Variants of a nanobody designed against Shinella ClpS

The target is the ATP-dependent Clp protease adapter protein ClpS from Shinella.

Target sequence: MSNGDTTLTPKTVTEPKLERPKLYKVILVNDDYTPREFVTLVLKAVFRMAEETSYRVMMTAHKLGTAVVVVCARDIAETKAKEATDLAKEAGFPLLFQTEPEE

Starting nanobody sequence: QVQLVESGGGLVQPGGSLRLSCAASGRYFGVARINWVRQPPGKGLEWVSGILLFNGETTYADSVEGRFTIIRDNDKKMVYLQMTSLKTEDTAVYYCAKGPWRGRPSPLSYEGQGTQVTVSS

Backbone model:
Amino acid sequence: MSNGDTTLTPKTVTEPKLERPKLYKVILVNDDYTPREFVTLVLKAVFRMAEETSYRVMMTAHKLGTAVVVVCARDIAETKAKEATDLAKEAGFPLLFQTEPEE
Amino acid sequence: QVQLVESGGGLVQPGGSLRLSCAASGRYFGVARINWVRQPPGKGLEWVSGILLFNGETTYADSVEGRFTIIRDNDKKMVYLQMTSLKTEDTAVYYCAKGPWRGRPSPLSYEGQGTQVTVSS
Repeated sequence: MSNGDTTLTPKTVTEPKLERPKLYKVILVNDDYTPREFVTLVLKAVFRMAEETSYRVMMTAHKLGTAVVVVCARDIAETKAKEATDLAKEAGFPLLFQTEPEE
Repeated sequence: QVQLVESGGGLVQPGGSLRLSCAASGRYFGVARINWVRQPPGKGLEWVSGILLFNGETTYADSVEGRFTIIRDNDKKMVYLQMTSLKTEDTAVYYCAKGPWRGRPSPLSYEGQGTQVTVSS
């Protein structure tokens, strides 16, 4: 064989690169100082949770140390986490909401 | 994001009563800590009373305890200061302000114009 074999695939079908916006979790971080009723109030007010859901999320953080509050676009997640944390600070509590990428 | 406007000041005689109002607008009223602070003529700001709106917990400066009552009405987005047994020493511009309480709010802000209380014969 005088010529080398071509190993290249003549055509590779790839989807157009459509990058979905990277999603972010808002994370409730447990602490020992913020009253449980205040935590559920913030969850209802900032994240529009129903009463029952807010209780379960609060108890998850209490039992496991953290809980996922919501998964959304980065700018929304960061805005809501800051709003919730600032409300707690204004009330005199150390309650913390953070963001992290969803995988 | 709670905005606060004070009203209800006036001229009263010693021993009289007056109720100040703090009207709130904006989001998250029910999670705020609200304070009354006052500025006597020629003096600095003095903390008077505070209330934590989610549970109604109240605190008072020693100089007003037993005479003043801080009151919430969450449905109307109002905080009041009911003042009784007024003394000339209570003469001041009164402000409502939000913020953390550590015995005295420390940065105090007067977001409104305040309301003048004058206790005089």

All structures and binding effects described here are computed predictions, not laboratory measurements.

The first candidate carries Y28D and is predicted to be a worse binder than the template (the best design so far, here the starting nanobody). Binder Y28 lies against target helix residues A45, V46 and L87 and hydrogen bonds to E83. Aspartate keeps only the L87 contact, and binder R27 and R33 lose, respectively, a salt bridge to target E83 and packing against A91. A short, acidic side chain probably suits neither the nonpolar patch nor the neighboring glutamate.

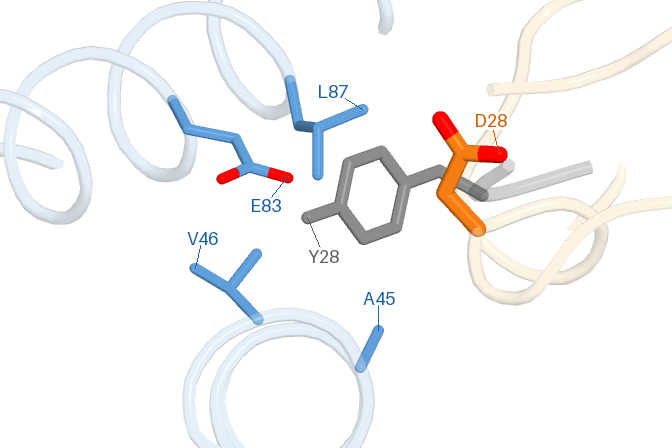
Y28D, with the old side chain in gray, the new one in orange and target A45, V46, E83 and L87 in blue. The close-ups each come from a single predicted structure, whose polar contacts are dashed; the text goes by what most predictions agree on, which may be fewer bonds.

When the binder is modified through F54K, its predicted affinity falls sharply. Binder F54 nestles among target P35, E37, F38, L41 and F93, whereas the lysine variant cannot be placed reliably. This largely hydrophobic site seems to need the broad, nonpolar ring.

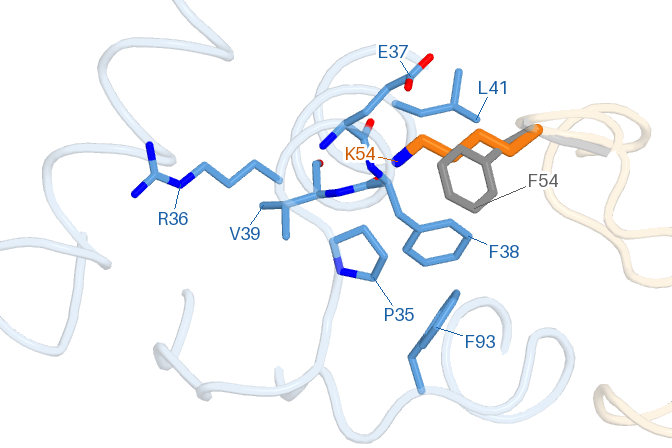
F54K laid onto the template's pose, with target P35, R36, E37, F38, V39, L41 and F93.

The V31D variant is expected to bind far more weakly than the template. Binder V31 touches target F38, L41 and L87, and with aspartate no dependable binding mode emerges. The likely cause is the cost of burying a charge among hydrophobic side chains.

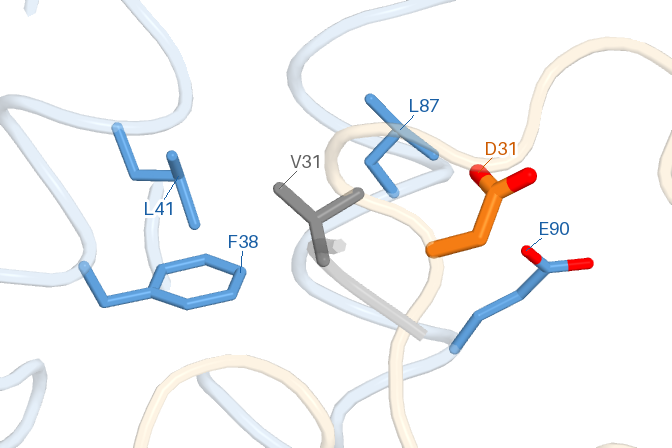
V31D laid onto the template's pose, with target F38, L41, L87 and E90.

Y28F is predicted to make little difference, and the template keeps tyrosine. Phenylalanine still covers target A45, V46 and L87, and rests against E83 without hydrogen bonding to it. Taken with Y28D, this suggests that the ring matters more than the hydroxyl.

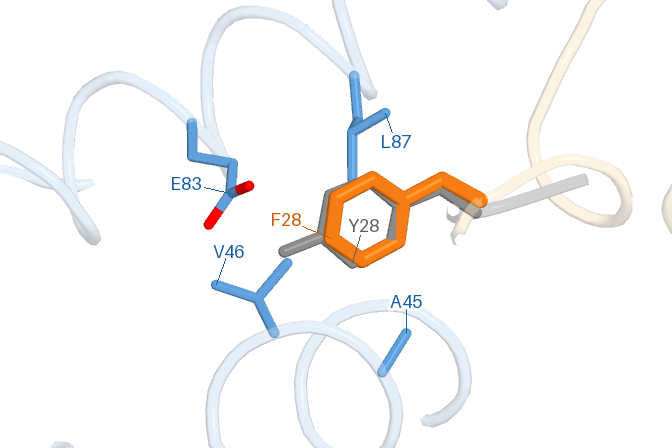
Y28F beside target A45, V46, E83 and L87.

The computed outcome of F54S is a large loss of binding. The template's ring spans target P35, E37, F38, L41 and F93, but the serine variant yields no trustworthy complex. Since a small, neutral residue also fares badly, lysine's charge is probably not the whole explanation for F54K.

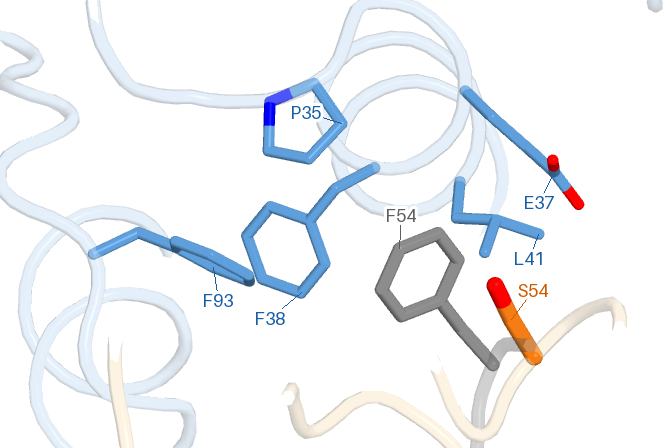
F54S with target P35, E37, F38, L41 and F93.

The V31L candidate is modelled as a far better binder and becomes the template. Like valine, leucine contacts target F38 and L41, but it exchanges L87 for V42. Its extra carbon plausibly lets it fit more closely against the hydrophobic face of the helix bearing F38, L41 and V42.

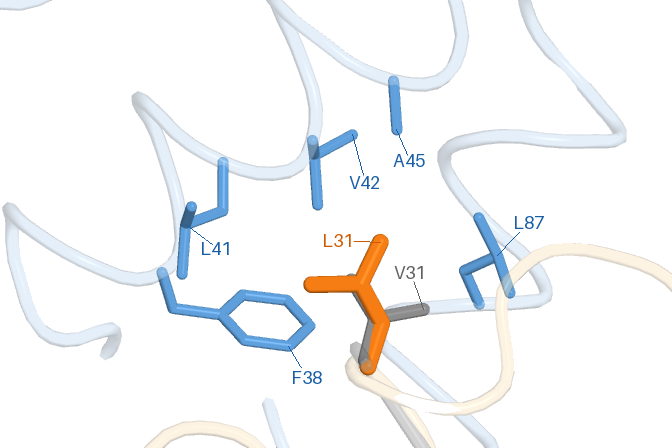
V31L with target F38, L41, V42, A45 and L87.

With F54K applied to this new template, predicted affinity again falls steeply. The phenylalanine's contacts with target P35, E37, F38, L41 and F93 give way to an uncertain placement of the whole binder. Leucine at binder position 31 apparently cannot make up for the missing ring.

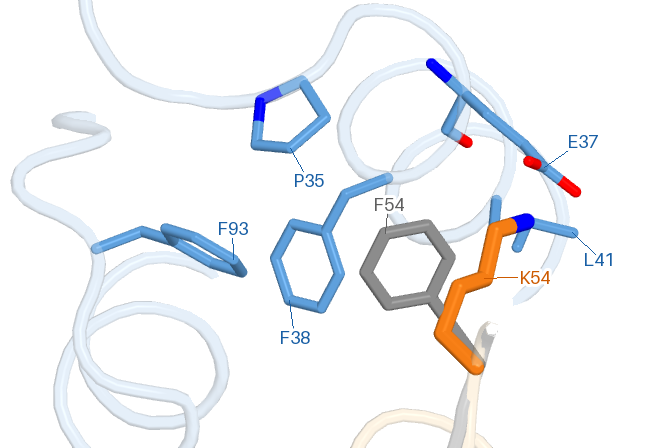
F54K laid onto the V31L template's pose, with target P35, E37, F38, L41 and F93.

The L52Y variant is expected to bind on par with the template and is not carried forward. Both leucine and tyrosine lean on F93 in a target loop, so the added ring and hydroxyl appear to offer nothing that leucine lacks.

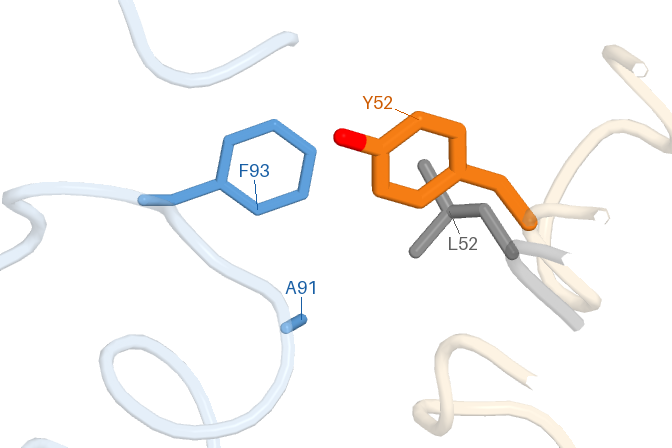
L52Y near target A91 and F93.

G30E is a predicted improvement and joins the template. Neither glycine nor glutamate makes a persistent contact with the target, and the salt bridge between binder K98 and target E90 disappears. The contacts do not explain the gain.

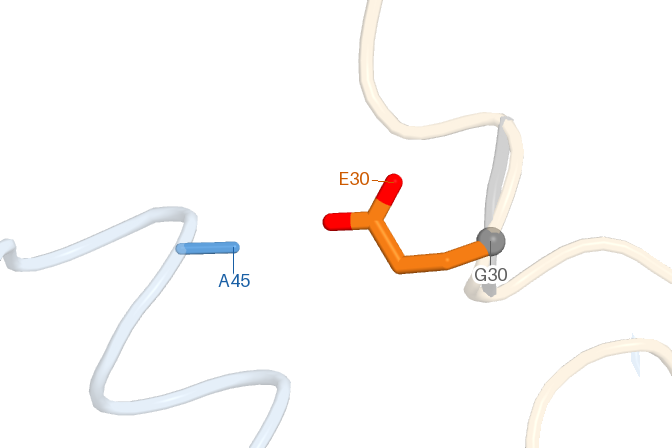
G30E with target A45.

The modelled outcome of P107G is a gain in binding, and the change is kept. Binder position 107 has no stable target contact before or after. Glycine allows backbone conformations that proline forbids, so the loop may settle more easily, although the contacts offer no evidence for this.

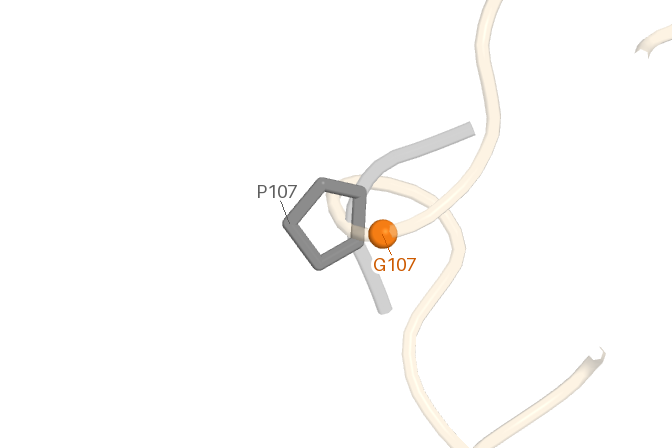
P107G, with no target residue close enough to be drawn.

The G99R candidate is predicted to be a far worse binder than the template. Binder G99 only grazes target E90, and arginine forms no lasting contact despite its complementary charge. Neighboring binder P100 also loses its hold on target E90 and G92, suggesting that the added side chain displaces the loop.

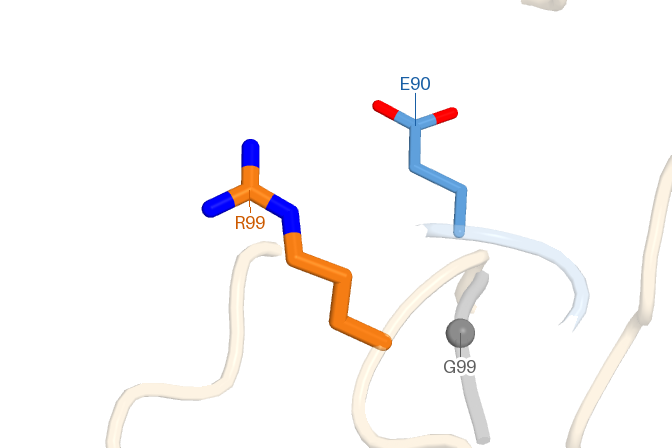
G99R near target E90.

When the binder is modified through L31Y, its computed affinity drops sharply. Tyrosine retains target F38 and L41 but trades V42 for A45. Elsewhere, binder L52 picks up target A91, while binder P100 parts from target E90. The bulky ring with its polar tip probably fits poorly where leucine sits and shifts the interface.

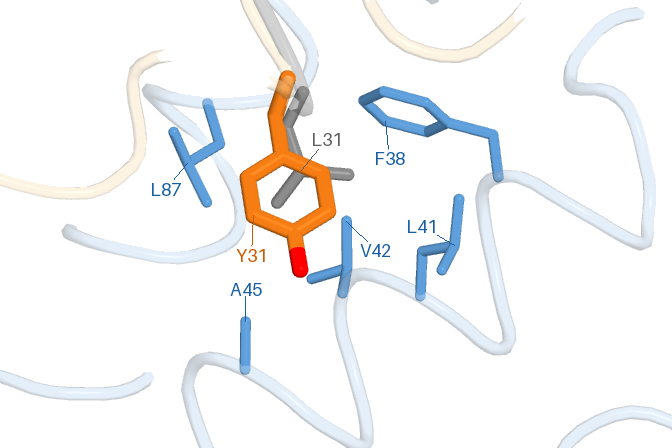
L31Y with target F38, L41, V42, A45 and L87.

The P100A variant is expected to match the template in binding, so proline stays. Proline rests against target E90 and G92, whereas alanine makes a hydrogen bond from its backbone to that of E90. One interaction may compensate for the other.

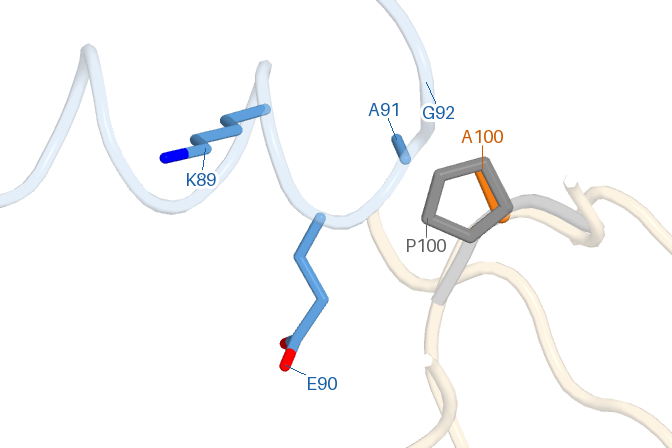
P100A with target K89, E90, A91 and G92.

G99H is predicted to be a major setback. As with arginine, the glycine's marginal contact with target E90 is not replaced by a stable one, and binder P100 comes away from target E90 and G92. The same result from two different side chains suggests that this position needs glycine's small size or backbone freedom.

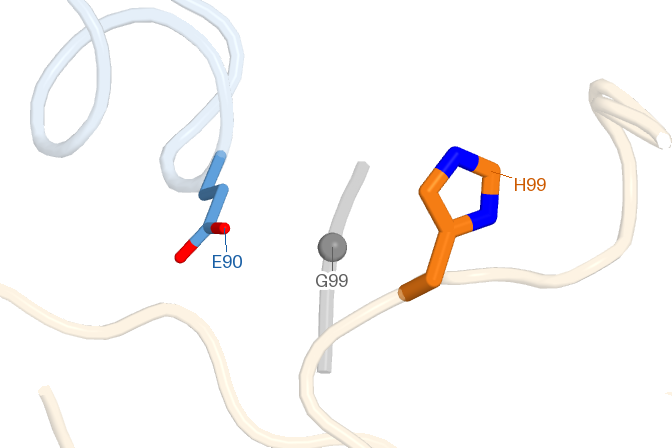
G99H near target E90.

The computed outcome of L31F is a loss of binding. Phenylalanine keeps leucine's contacts with target F38, L41 and V42 and adds A45 and L87, but binder R33 no longer packs against target A91. Touching more of the target need not mean fitting it better. Together with L31Y, this implies that an aromatic ring is too bulky here.

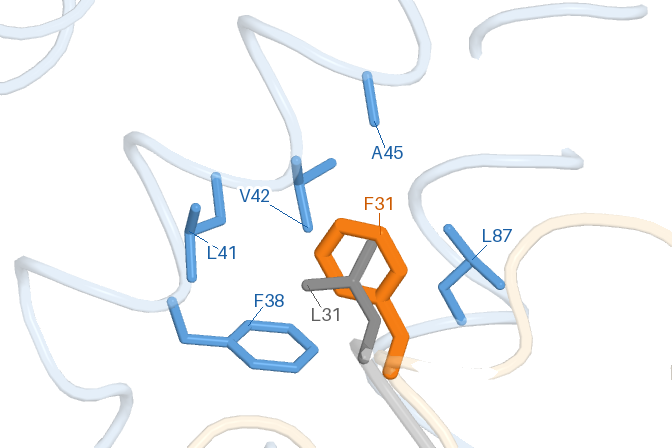
L31F with target F38, L41, V42, A45 and L87.

The R33K candidate is modelled to be about as good a binder as the template and is not adopted. Arginine lies against target A91 and hydrogen bonds to its backbone. Lysine keeps only the packing, and binder L52 now also reaches A91. The hydrogen bond therefore seems replaceable.

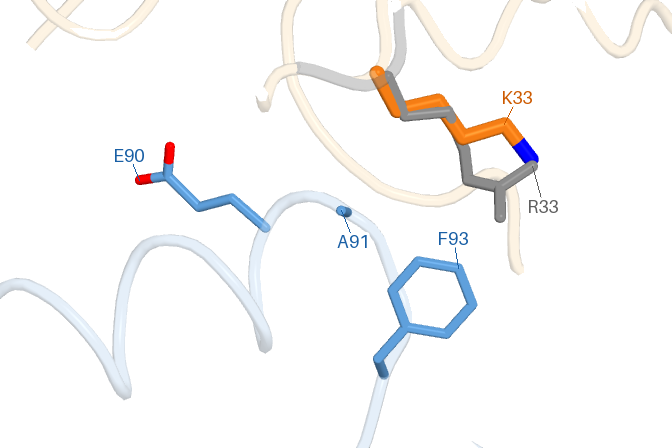
R33K with target E90, A91 and F93.

With R102D, predicted affinity holds steady, and the template is unchanged. Arginine merely brushes target G92, and aspartate has no regular partner on the target. Tolerance of a charge reversal suggests that this binder position is peripheral.

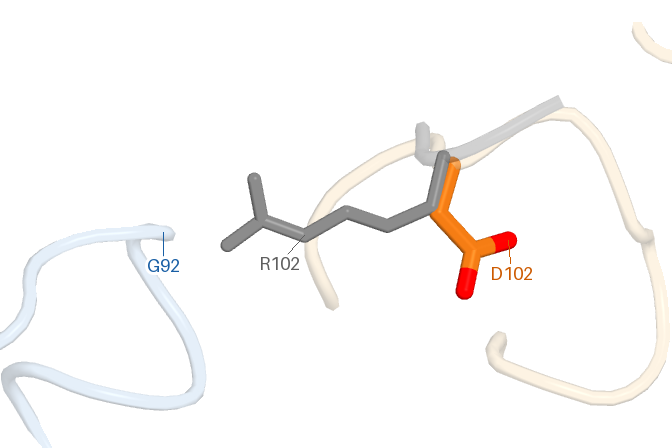
R102D near target G92.

The R33I variant is expected to bind much more weakly than the template. Isoleucine still touches target A91 without the hydrogen bond, as lysine does, so the missing bond is an unlikely explanation. Here, however, binder L52 loses target F93 and binder F54 loses target L41. Branching close to the backbone may disturb this neighboring hydrophobic packing.

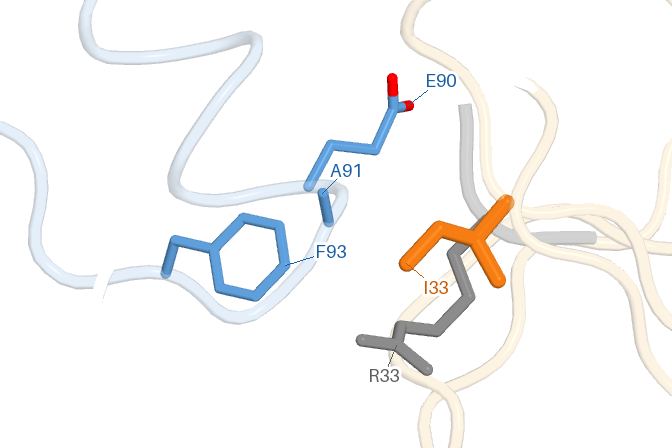
R33I with target E90, A91 and F93.

R33Y is predicted to be neutral, and arginine is retained. Like lysine, tyrosine gives up the hydrogen bond but stays against target A91, which binder L52 also comes to touch. The position thus appears to depend more on side-chain shape than on positive charge.

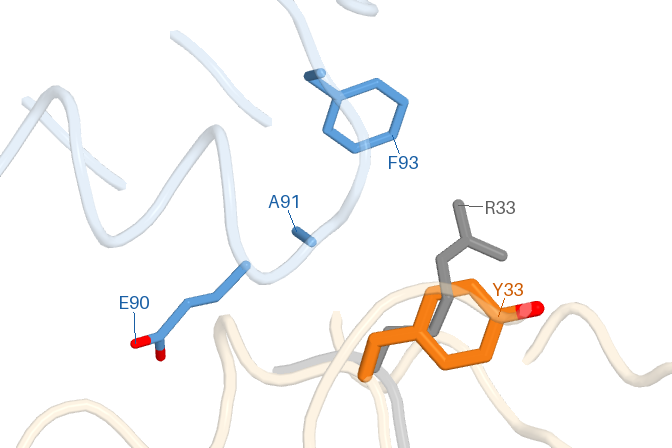
R33Y with target E90, A91 and F93.

The best design overall combines V31L, G30E and P107G. It is predicted to bind far better than the starting nanobody, and its interface is modelled with confidence.

Final sequence: QVQLVESGGGLVQPGGSLRLSCAASGRYFELARINWVRQPPGKGLEWVSGILLFNGETTYADSVEGRFTIIRDNDKKMVYLQMTSLKTEDTAVYYCAKGPWRGRPSGLSYEGQGTQVTVSS

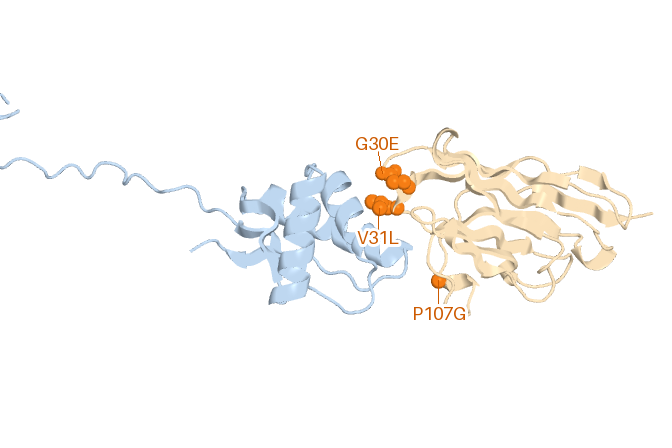
The whole final complex, with the target in pale blue, the binder in pale orange and the side chains that differ from the start as orange spheres.

For this target, the predictions favor a hydrophobic interface carried by binder positions 28, 31 and 54. Position 54 prefers phenylalanine, set among target P35, E37, F38, L41 and F93. Position 31 does best with leucine against target F38, L41 and V42, and position 28 with an aromatic ring over target A45, V46 and L87.

Around this core, binder R27 pairs with target E83, and leucine or tyrosine at binder position 52 covers target F93. Arginine, lysine or tyrosine at binder position 33 meets target A91, and proline or alanine serves at 100 beside target E90. The predictions also favor glycine at binder positions 99 and 107 and glutamate at 30, although none makes a firm target contact. They disfavor aspartate at 28 or 31, aromatic rings in place of leucine at 31, lysine or serine at 54, isoleucine at 33 and large side chains at 99.